The FeS cluster biogenesis domain-containing protein from Gemella poses a problem of mixed chemistry. At the site considered here, a helix and nearby loops place hydrophobic side chains right beside charged and polar ones. A binder has to cover the former without leaving the latter stripped of both water and partners.

Target sequence: MKFTFTDSAIEYILKQINKFDEITYDIIIDYADGNSPYNENISGCHCQVYDKYRVLIVSKNDVNIKWSKYDKQVESNLGSVYFPSYYDMMFDKNNVFDYKDFTLNLKSEAGIIADQVQLIIKL

Starting binder, a 120-residue nanobody: QVQLVESGGGMVQPGGSLRLSCAASGFTFSVYIMSWVRRAPGKGPEWVSDINASGKKKFYADSVKGRFTISRDNAKNTLYLQMNSLKPEDTALYYCVKLVGGKIDPSSSWGQGTQVTVSS

The predicted pose of the binder on its target:
């Protein structure tokens, strides 16, 4: 299983990361369906986004991440990616993240997998 | 096309100073971590220094700490290395590089570098 980010996706993600002046982070790729190991706790509204592919940029020492659930690791051109083997069937062999028309999307050789990928930054 | 053009090298005596510059074009300079790397004669690449995108965080190899200062000007798309108290061991070809994911971006071309020679 392979994850690739286009140059536009890299620059978009780095623009968001650089707001925090962090230089170290981990990348998590998962699918949010209510069983996801990470649930964003938004104050005043528990409006969790379900049925979406997600890219999470997190601190390497984040104690709120259940790292045992992100049990697979692969290299990408943006860095090392962790993802849950539980969601292996939600991804293709070659997965490409692109930033186009103000949205982050996910595609493969078979076509568009997701036209809106959620980017979450917890740094 | 990504281009990184180094300048400011030269020959100096031990204890001297030089300021290196790197002009960047073909990419959004302000979003990338930038690095200085050097190659001494007959040796492989050696990391010298990193600077984050905003320029607020700077990192140095132990061999250059206290003598070298990395900086950047995002408005001019330029990276700098101020080198003070130069030693013969600093003699090398110096390159600036773009980092992605903590690594030199394999899509980046290495420039020609700028030669620094420290000898009496």
């Amino acid at each position: 299983m392979k994850f690739t980010f286009t140059d536009s996706a890299i620059e978009y993600i780095l623009k968001q990361i650089n707001k925090f002046d962090e230089i170290t982070y981990d990348i998590i790729i998962d699918y949010a369906d209510g069983n996801s190991p990470y649930n964003e706790n938004i104050s005043g509204c528990h409006c969790q986004v379900y049925d979406k592919y997600r890219v999470l940029i997190v601190s390497k020492n984040d104690v709120n991440i259940k790292w045992s659930k992100y049990d697979k690791q692969v290299e990408s051109n943006l860095g090392s990616v962790y993802f849950p083997s539980y969601y292996d069937m939600m991804f293709d062999k070659n997965n490409v993240f692109d930033y186009k028309d103000f949205t982050l999307n996910l595609k493969s050789e078979a076509g568009i997998i997701a036209d809106q990928v959620q980017l979450i930054i917890k740094l | 096309q990504v281009q990184l053009v180094e300048s400011g090298g030269g020959m100096v005596q031990p204890g001297g100073s030089l300021r290196l510059s790197c002009a960047a074009s073909g990419f959004t300079f302000s979003v990338y971590i930038m690095s200085w790397v050097r190659r001494a004669p007959g040796k492989g690449p050696e990391w010298v220094s990193d600077i984050n995108a905003s320029g607020k965080k700077k990192f140095y190899a132990d061999s250059v700490k206290g003598r070298f200062t990395i900086s950047r000007d995002n408005a001019k798309n330029t990276l700098y290395l101020q080198m003070n108290s130069l030693k013969p061991e600093d003699t090398a070809l110096y390159y600036c590089v773009k980092l992605v994911g903590g690594k030199i971006d394999p899509s980046s071309s290495w420039g020609q570098g700028t030669q620094v020679t420290v000898s009496s």

All structures and outcomes here are computed, and none is measured. Numbering runs sequentially along each chain and follows no antibody scheme.

In the starting model, the binder's first recognition loop, CDR1, lies against the target helix, with binder T28 and Y32 hydrogen-bonded to target E11. CDR2 meets the target loop carrying D21 and I23, while V100 in CDR3 rests against target I10 and L78. Each variant is built from and compared with the parent sequence, meaning the best design so far. Replacements always refer to the binder.

## Variant 1: I33L

In what direction, if any, does I33L move predicted binding?

Prediction: Upward. This CDR1 residue lies against target I23 both before and after the replacement. Leucine keeps the size and hydrophobicity of isoleucine but branches farther from the backbone, which may fit better, though the unchanged contact does not itself explain the gain. I33L is carried forward.

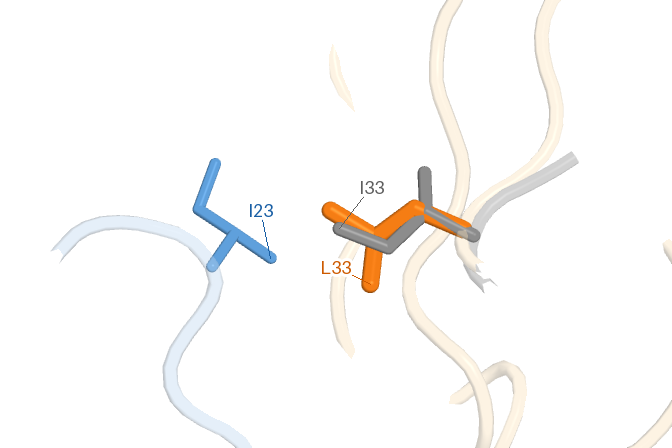
Binder I33L beside target I23, with the old side chain gray, the new one orange and the target residue blue. These views use one predicted model apiece and draw its polar contacts as dashes; the text follows the consensus of the predictions, so the two can differ.

## Variant 2: G101Q

Should G101Q go into an affinity-maturation round?

Prediction: No; it seems to undermine modelled binding. Glycine at this CDR3 position only grazes target Y25, L78 and G79. Glutamine leans on target Y25 and hydrogen-bonds to the backbones of Y25 and S80, yet fares worse. Fitting and desolvating the side chain may cost more than those bonds repay.

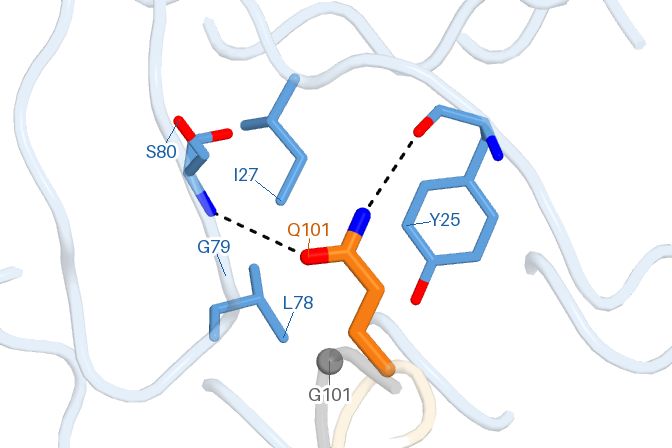
Binder G101Q with target Y25, I27, L78, G79 and S80.

## Variant 3: V31G+V100F

Before V31G+V100F goes on an order sheet, is it expected to hurt binding?

Prediction: Yes, computed binding suffers greatly. In the parent sequence, CDR1 residue V31 touches target K15 and hydrogen-bonds through its backbone to target N18, while binder V100 meets target L78. The variant cannot be placed reliably on the target. Glycine may give up packing and phenylalanine may crowd its neighbors, but their effects cannot be separated.

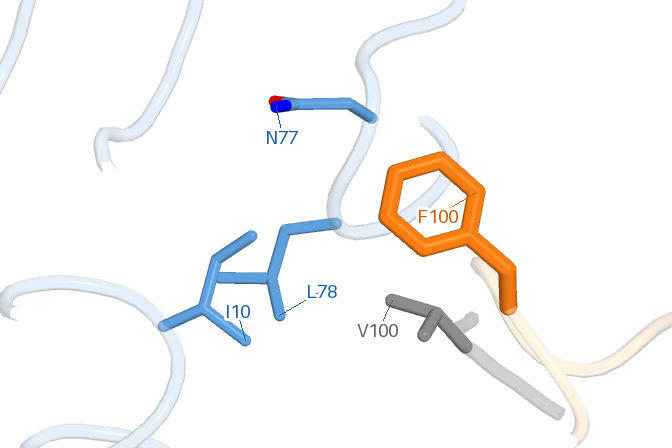
Binder V100F near target I10, N77 and L78, with the variant laid onto the parent's pose.

## Variant 4: Y32K+K57Q

With Y32K+K57Q as the only departure from the parent sequence, does predicted binding remain the same?

Prediction: No, it decreases sharply. Binder Y32 in CDR1 hydrogen-bonds to target E11 and lies against E11 and L14. Binder K57 in CDR2 touches target D21, hydrogen-bonds to its backbone and forms a salt bridge with target E22. No dependable complex emerges for the variant, and the lost aromatic ring, the lost salt bridge or both could be responsible.

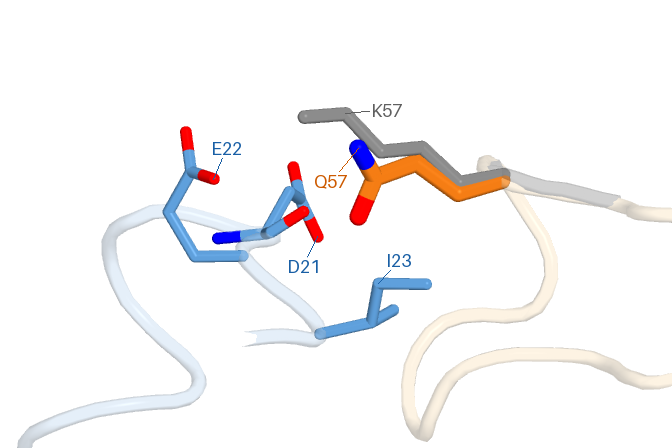
Binder K57Q near target D21, E22 and I23, with the variant superimposed on the parent's pose.

## Variant 5: S54K

Could S54K give the binder a tighter modelled hold on the target?

Prediction: No, a looser one. Serine in CDR2 hydrogen-bonds to target D21. Lysine might seem a natural partner for that acid, but it bonds to the backbone of target N18 instead. Binder A53 also loses its packing against N18, and binder K57 its bond to the D21 backbone, suggesting that the long side chain displaces the loop.

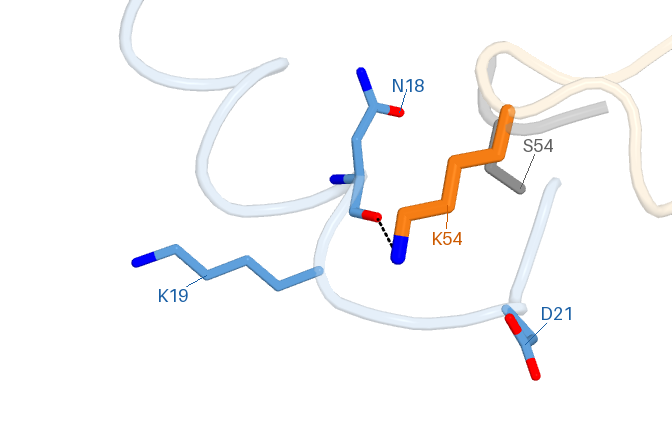
Binder S54K with target N18, K19 and D21.

## Variant 6: F59Y

Where does the F59Y variant land relative to the parent sequence?

Prediction: About on par. Either ring at this CDR2 position rests on target I23, and the added hydroxyl finds no evident partner. The parent sequence keeps phenylalanine.

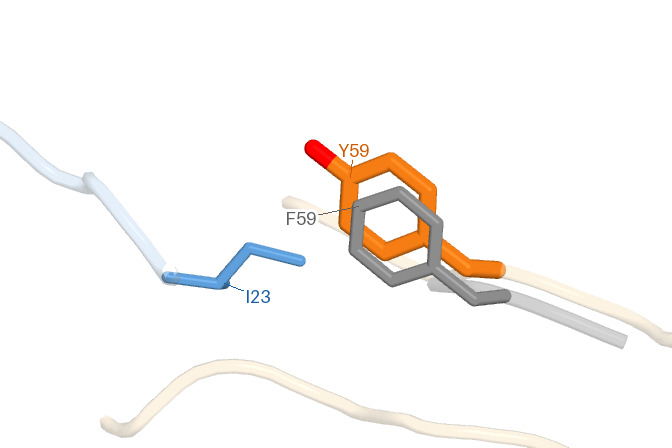
Binder F59Y beside target I23.

## Variant 7: N52Q

Which way, if at all, does N52Q shift computed binding?

Prediction: Steeply downward. Asparagine in CDR2 makes only glancing contact with target D21 and I23, yet with glutamine the binder has no reliable position. Such light contacts do not explain so large a loss. Since both residues carry an amide, the extra methylene may simply lack room.

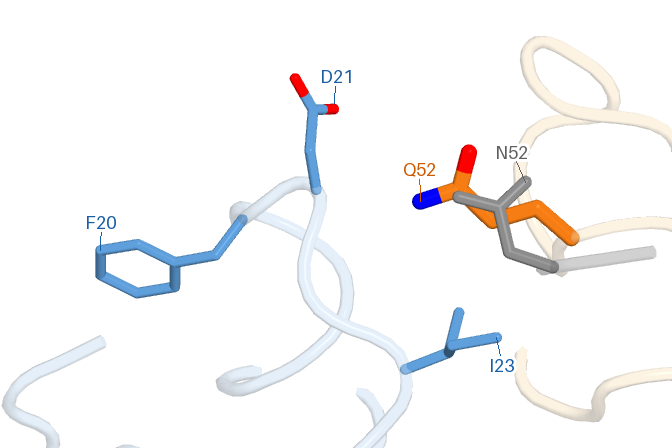
Binder N52Q with target F20, D21 and I23.

## Variant 8: V31Y+V100S

Does V31Y+V100S belong in a round of affinity maturation?

Prediction: No; it appears to weaken modelled binding severely. Binder V31 meets target K15 and N18, and binder V100 meets target L78, but the variant's structure is too uncertain to assign new contacts. Tyrosine may be too bulky against the helix, and polar serine is a poor match for leucine. Neither is tested alone.

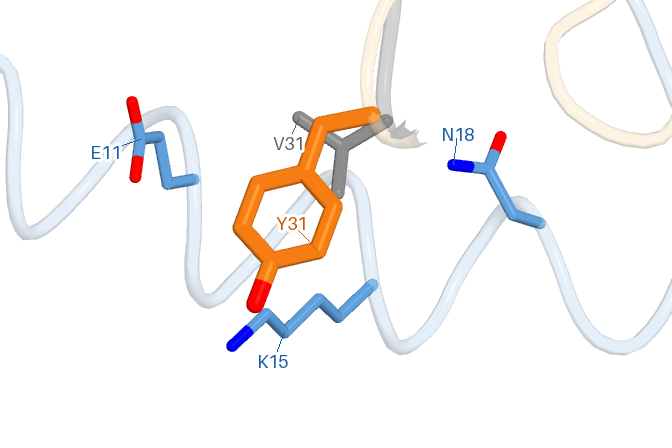
Binder V31Y near target E11, K15 and N18, with the variant overlaid on the parent's pose.

## Variant 9: K57S

Should anyone ordering K57S expect it to hurt binding?

Prediction: Yes, binding suffers in the model. Lysine reaches from CDR2 to both the backbone of target D21 and the carboxylate of target E22, whereas serine merely brushes D21. Length and positive charge probably both help on this acidic stretch.

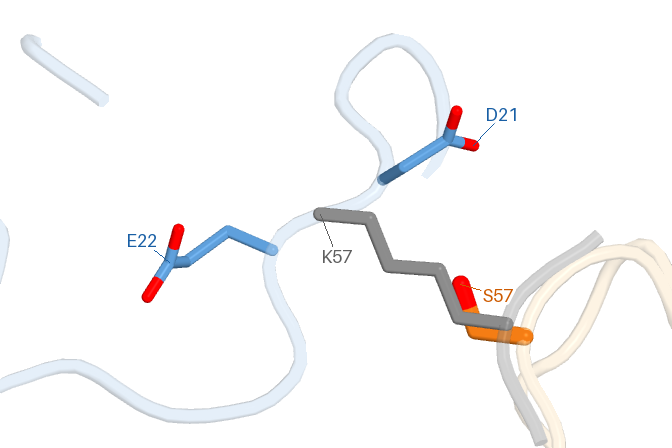
Binder K57S with target D21 and E22.

## Variant 10: G101W

If G101W is the only difference from the parent sequence, does computed binding stay the same?

Prediction: No, it falls a long way. The CDR3 glycine sits lightly against target Y25, L78 and G79, and tryptophan yields no trustworthy arrangement of the two proteins. A likely reading is that the space is too tight for an indole ring.

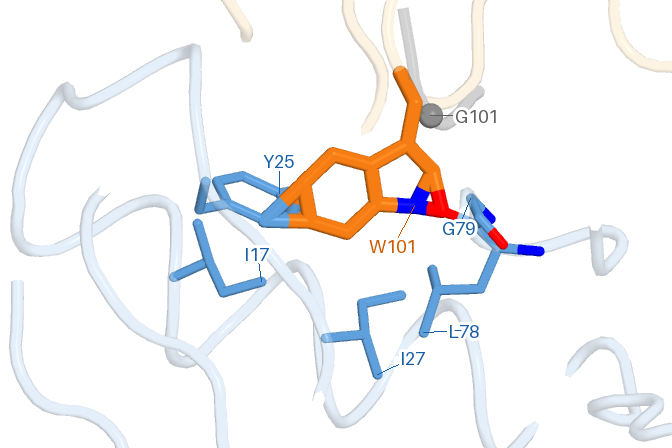
Binder G101W with target I17, Y25, I27, L78 and G79.

## Variant 11: G101I

Could G101I tighten the binder's predicted grip?

Prediction: No, the grip becomes far looser. Isoleucine is chemically suited to target Y25 and L78, which glycine only skims, but the model settles on no convincing complex. With polar, aromatic and aliphatic replacements all losing, this position seems to need glycine's small size or its backbone freedom.

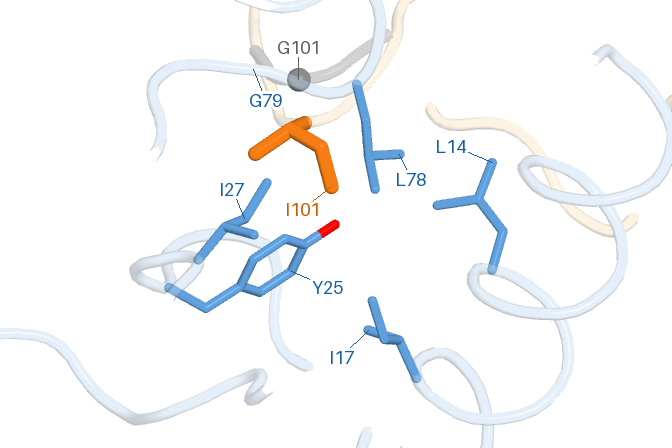
Binder G101I with target L14, I17, Y25, I27, L78 and G79.

## Variant 12: V31W+A53N

Where does V31W+A53N stand against the parent sequence?

Prediction: Far below it. Binder V31 in CDR1 and A53 in CDR2 both meet target N18, and V31 also touches target K15. Enlarging both leaves the binder's placement unresolved, perhaps through crowding at the helix. Because this and the earlier V31 replacements each come with a second change, the share due to position 31 is unknown.

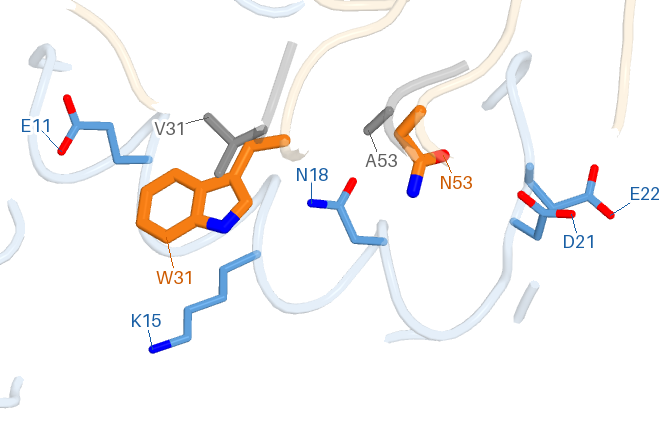
Binder V31W+A53N with target E11, K15, N18, D21 and E22.

## Variant 13: G102W+S107Y

In what direction, if any, does G102W+S107Y move modelled binding?

Prediction: Strongly upward. Neither original CDR3 residue has a lasting contact with the target. Tryptophan now spreads across target I23, T24, Y25 and K60 and hydrogen-bonds to the Y25 backbone, while tyrosine settles against target S76 and N77.

Target D21 loses its hydrogen bond with binder S54, its salt bridge with binder K56 and its backbone bond with binder K57. The surface newly covered by the broad aromatic side chains apparently outweighs these losses, although this variant cannot divide the credit. Both replacements join I33L in the parent sequence.

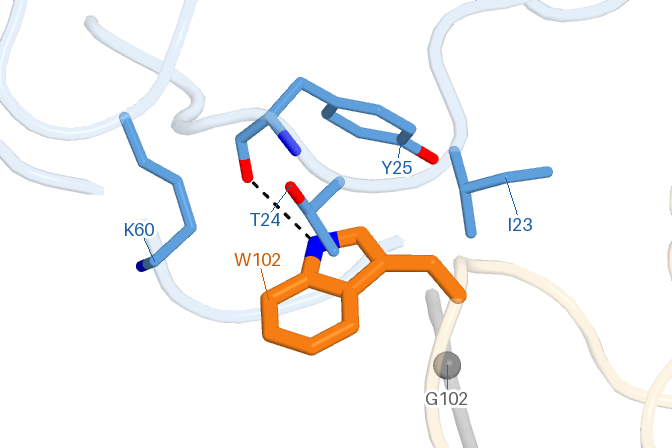
Binder G102W with target I23, T24, Y25 and K60.

## Variant 14: Y107G

Should Y107G be included in affinity maturation?

Prediction: No; it seems to undermine computed binding badly. Tyrosine lies against target S76 and N77, whereas glycine keeps no consistent contact. Since binder W102 is still present, the result suggests that the ring at 107 matters in its own right, though glycine may also loosen CDR3. The tyrosine stays.

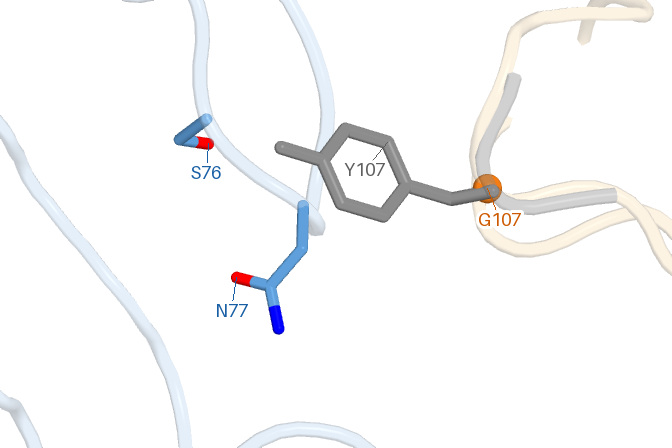
Binder Y107G with target S76 and N77.

## Variant 15: F59L

Before F59L is ordered, is there reason to expect it to hurt binding?

Prediction: No, it actually helps in the model. Leucine packs against target I23 just as phenylalanine does. Elsewhere in CDR2, binder S54 regains its hydrogen bond to target D21, and binder K56 rests against D21 and restores their salt bridge. The smaller side chain may let the loop settle closer to that acid. F59L is carried forward.

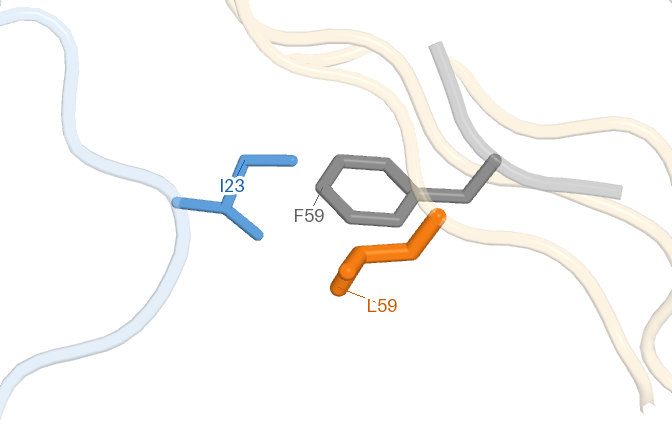
Binder F59L beside target I23.

## The resulting design

The best design overall is variant 15, which carries I33L+F59L+G102W+S107Y. It ranks far above the starting binder, and its interface is predicted with confidence.

Final sequence: QVQLVESGGGMVQPGGSLRLSCAASGFTFSVYLMSWVRRAPGKGPEWVSDINASGKKKLYADSVKGRFTISRDNAKNTLYLQMNSLKPEDTALYYCVKLVGWKIDPYSSWGQGTQVTVSS

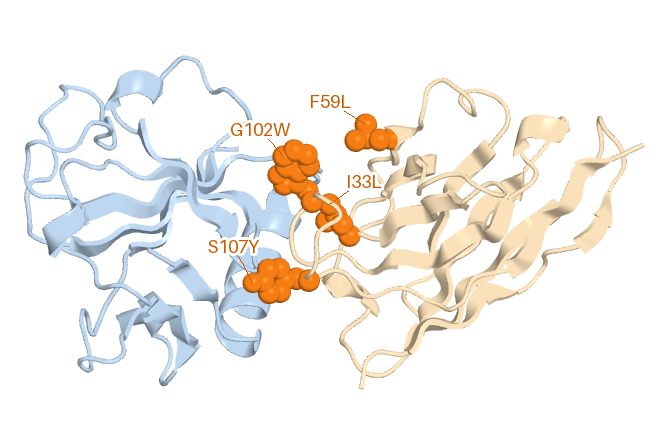
The whole final complex, with the target pale blue, the binder pale orange and the side chains that differ from the start as orange spheres.

## What this target wants

Along the target helix, the predictions favor keeping the binder's existing residues: T28 bonding to target E11, Y32 against target I10 and L14, compact V31 against target L14, K15 and N18, and small A53 against N18. Binder V100 adds hydrophobic contact with target I10 and L78. Support for these choices comes only from modelled contacts and paired replacements.

Around target I23, the predictions favor leucine at binder positions 33 and 59. The acids beside it are best served by short polar side chains and lysines, with binder N52, S54 and K56 engaging target D21, and binder K57 pairing with target E22. Lengthening binder N52 or S54, or shortening K57, lowers predicted binding in the forms tried.

In CDR3, the predictions favor large aromatics at binder positions 102 and 107, with tryptophan covering target I23 to Y25 and K60, and tyrosine covering target S76 and N77. They argue against adding bulk at binder position 101, where glycine outranks every replacement tried, even one that makes new hydrogen bonds.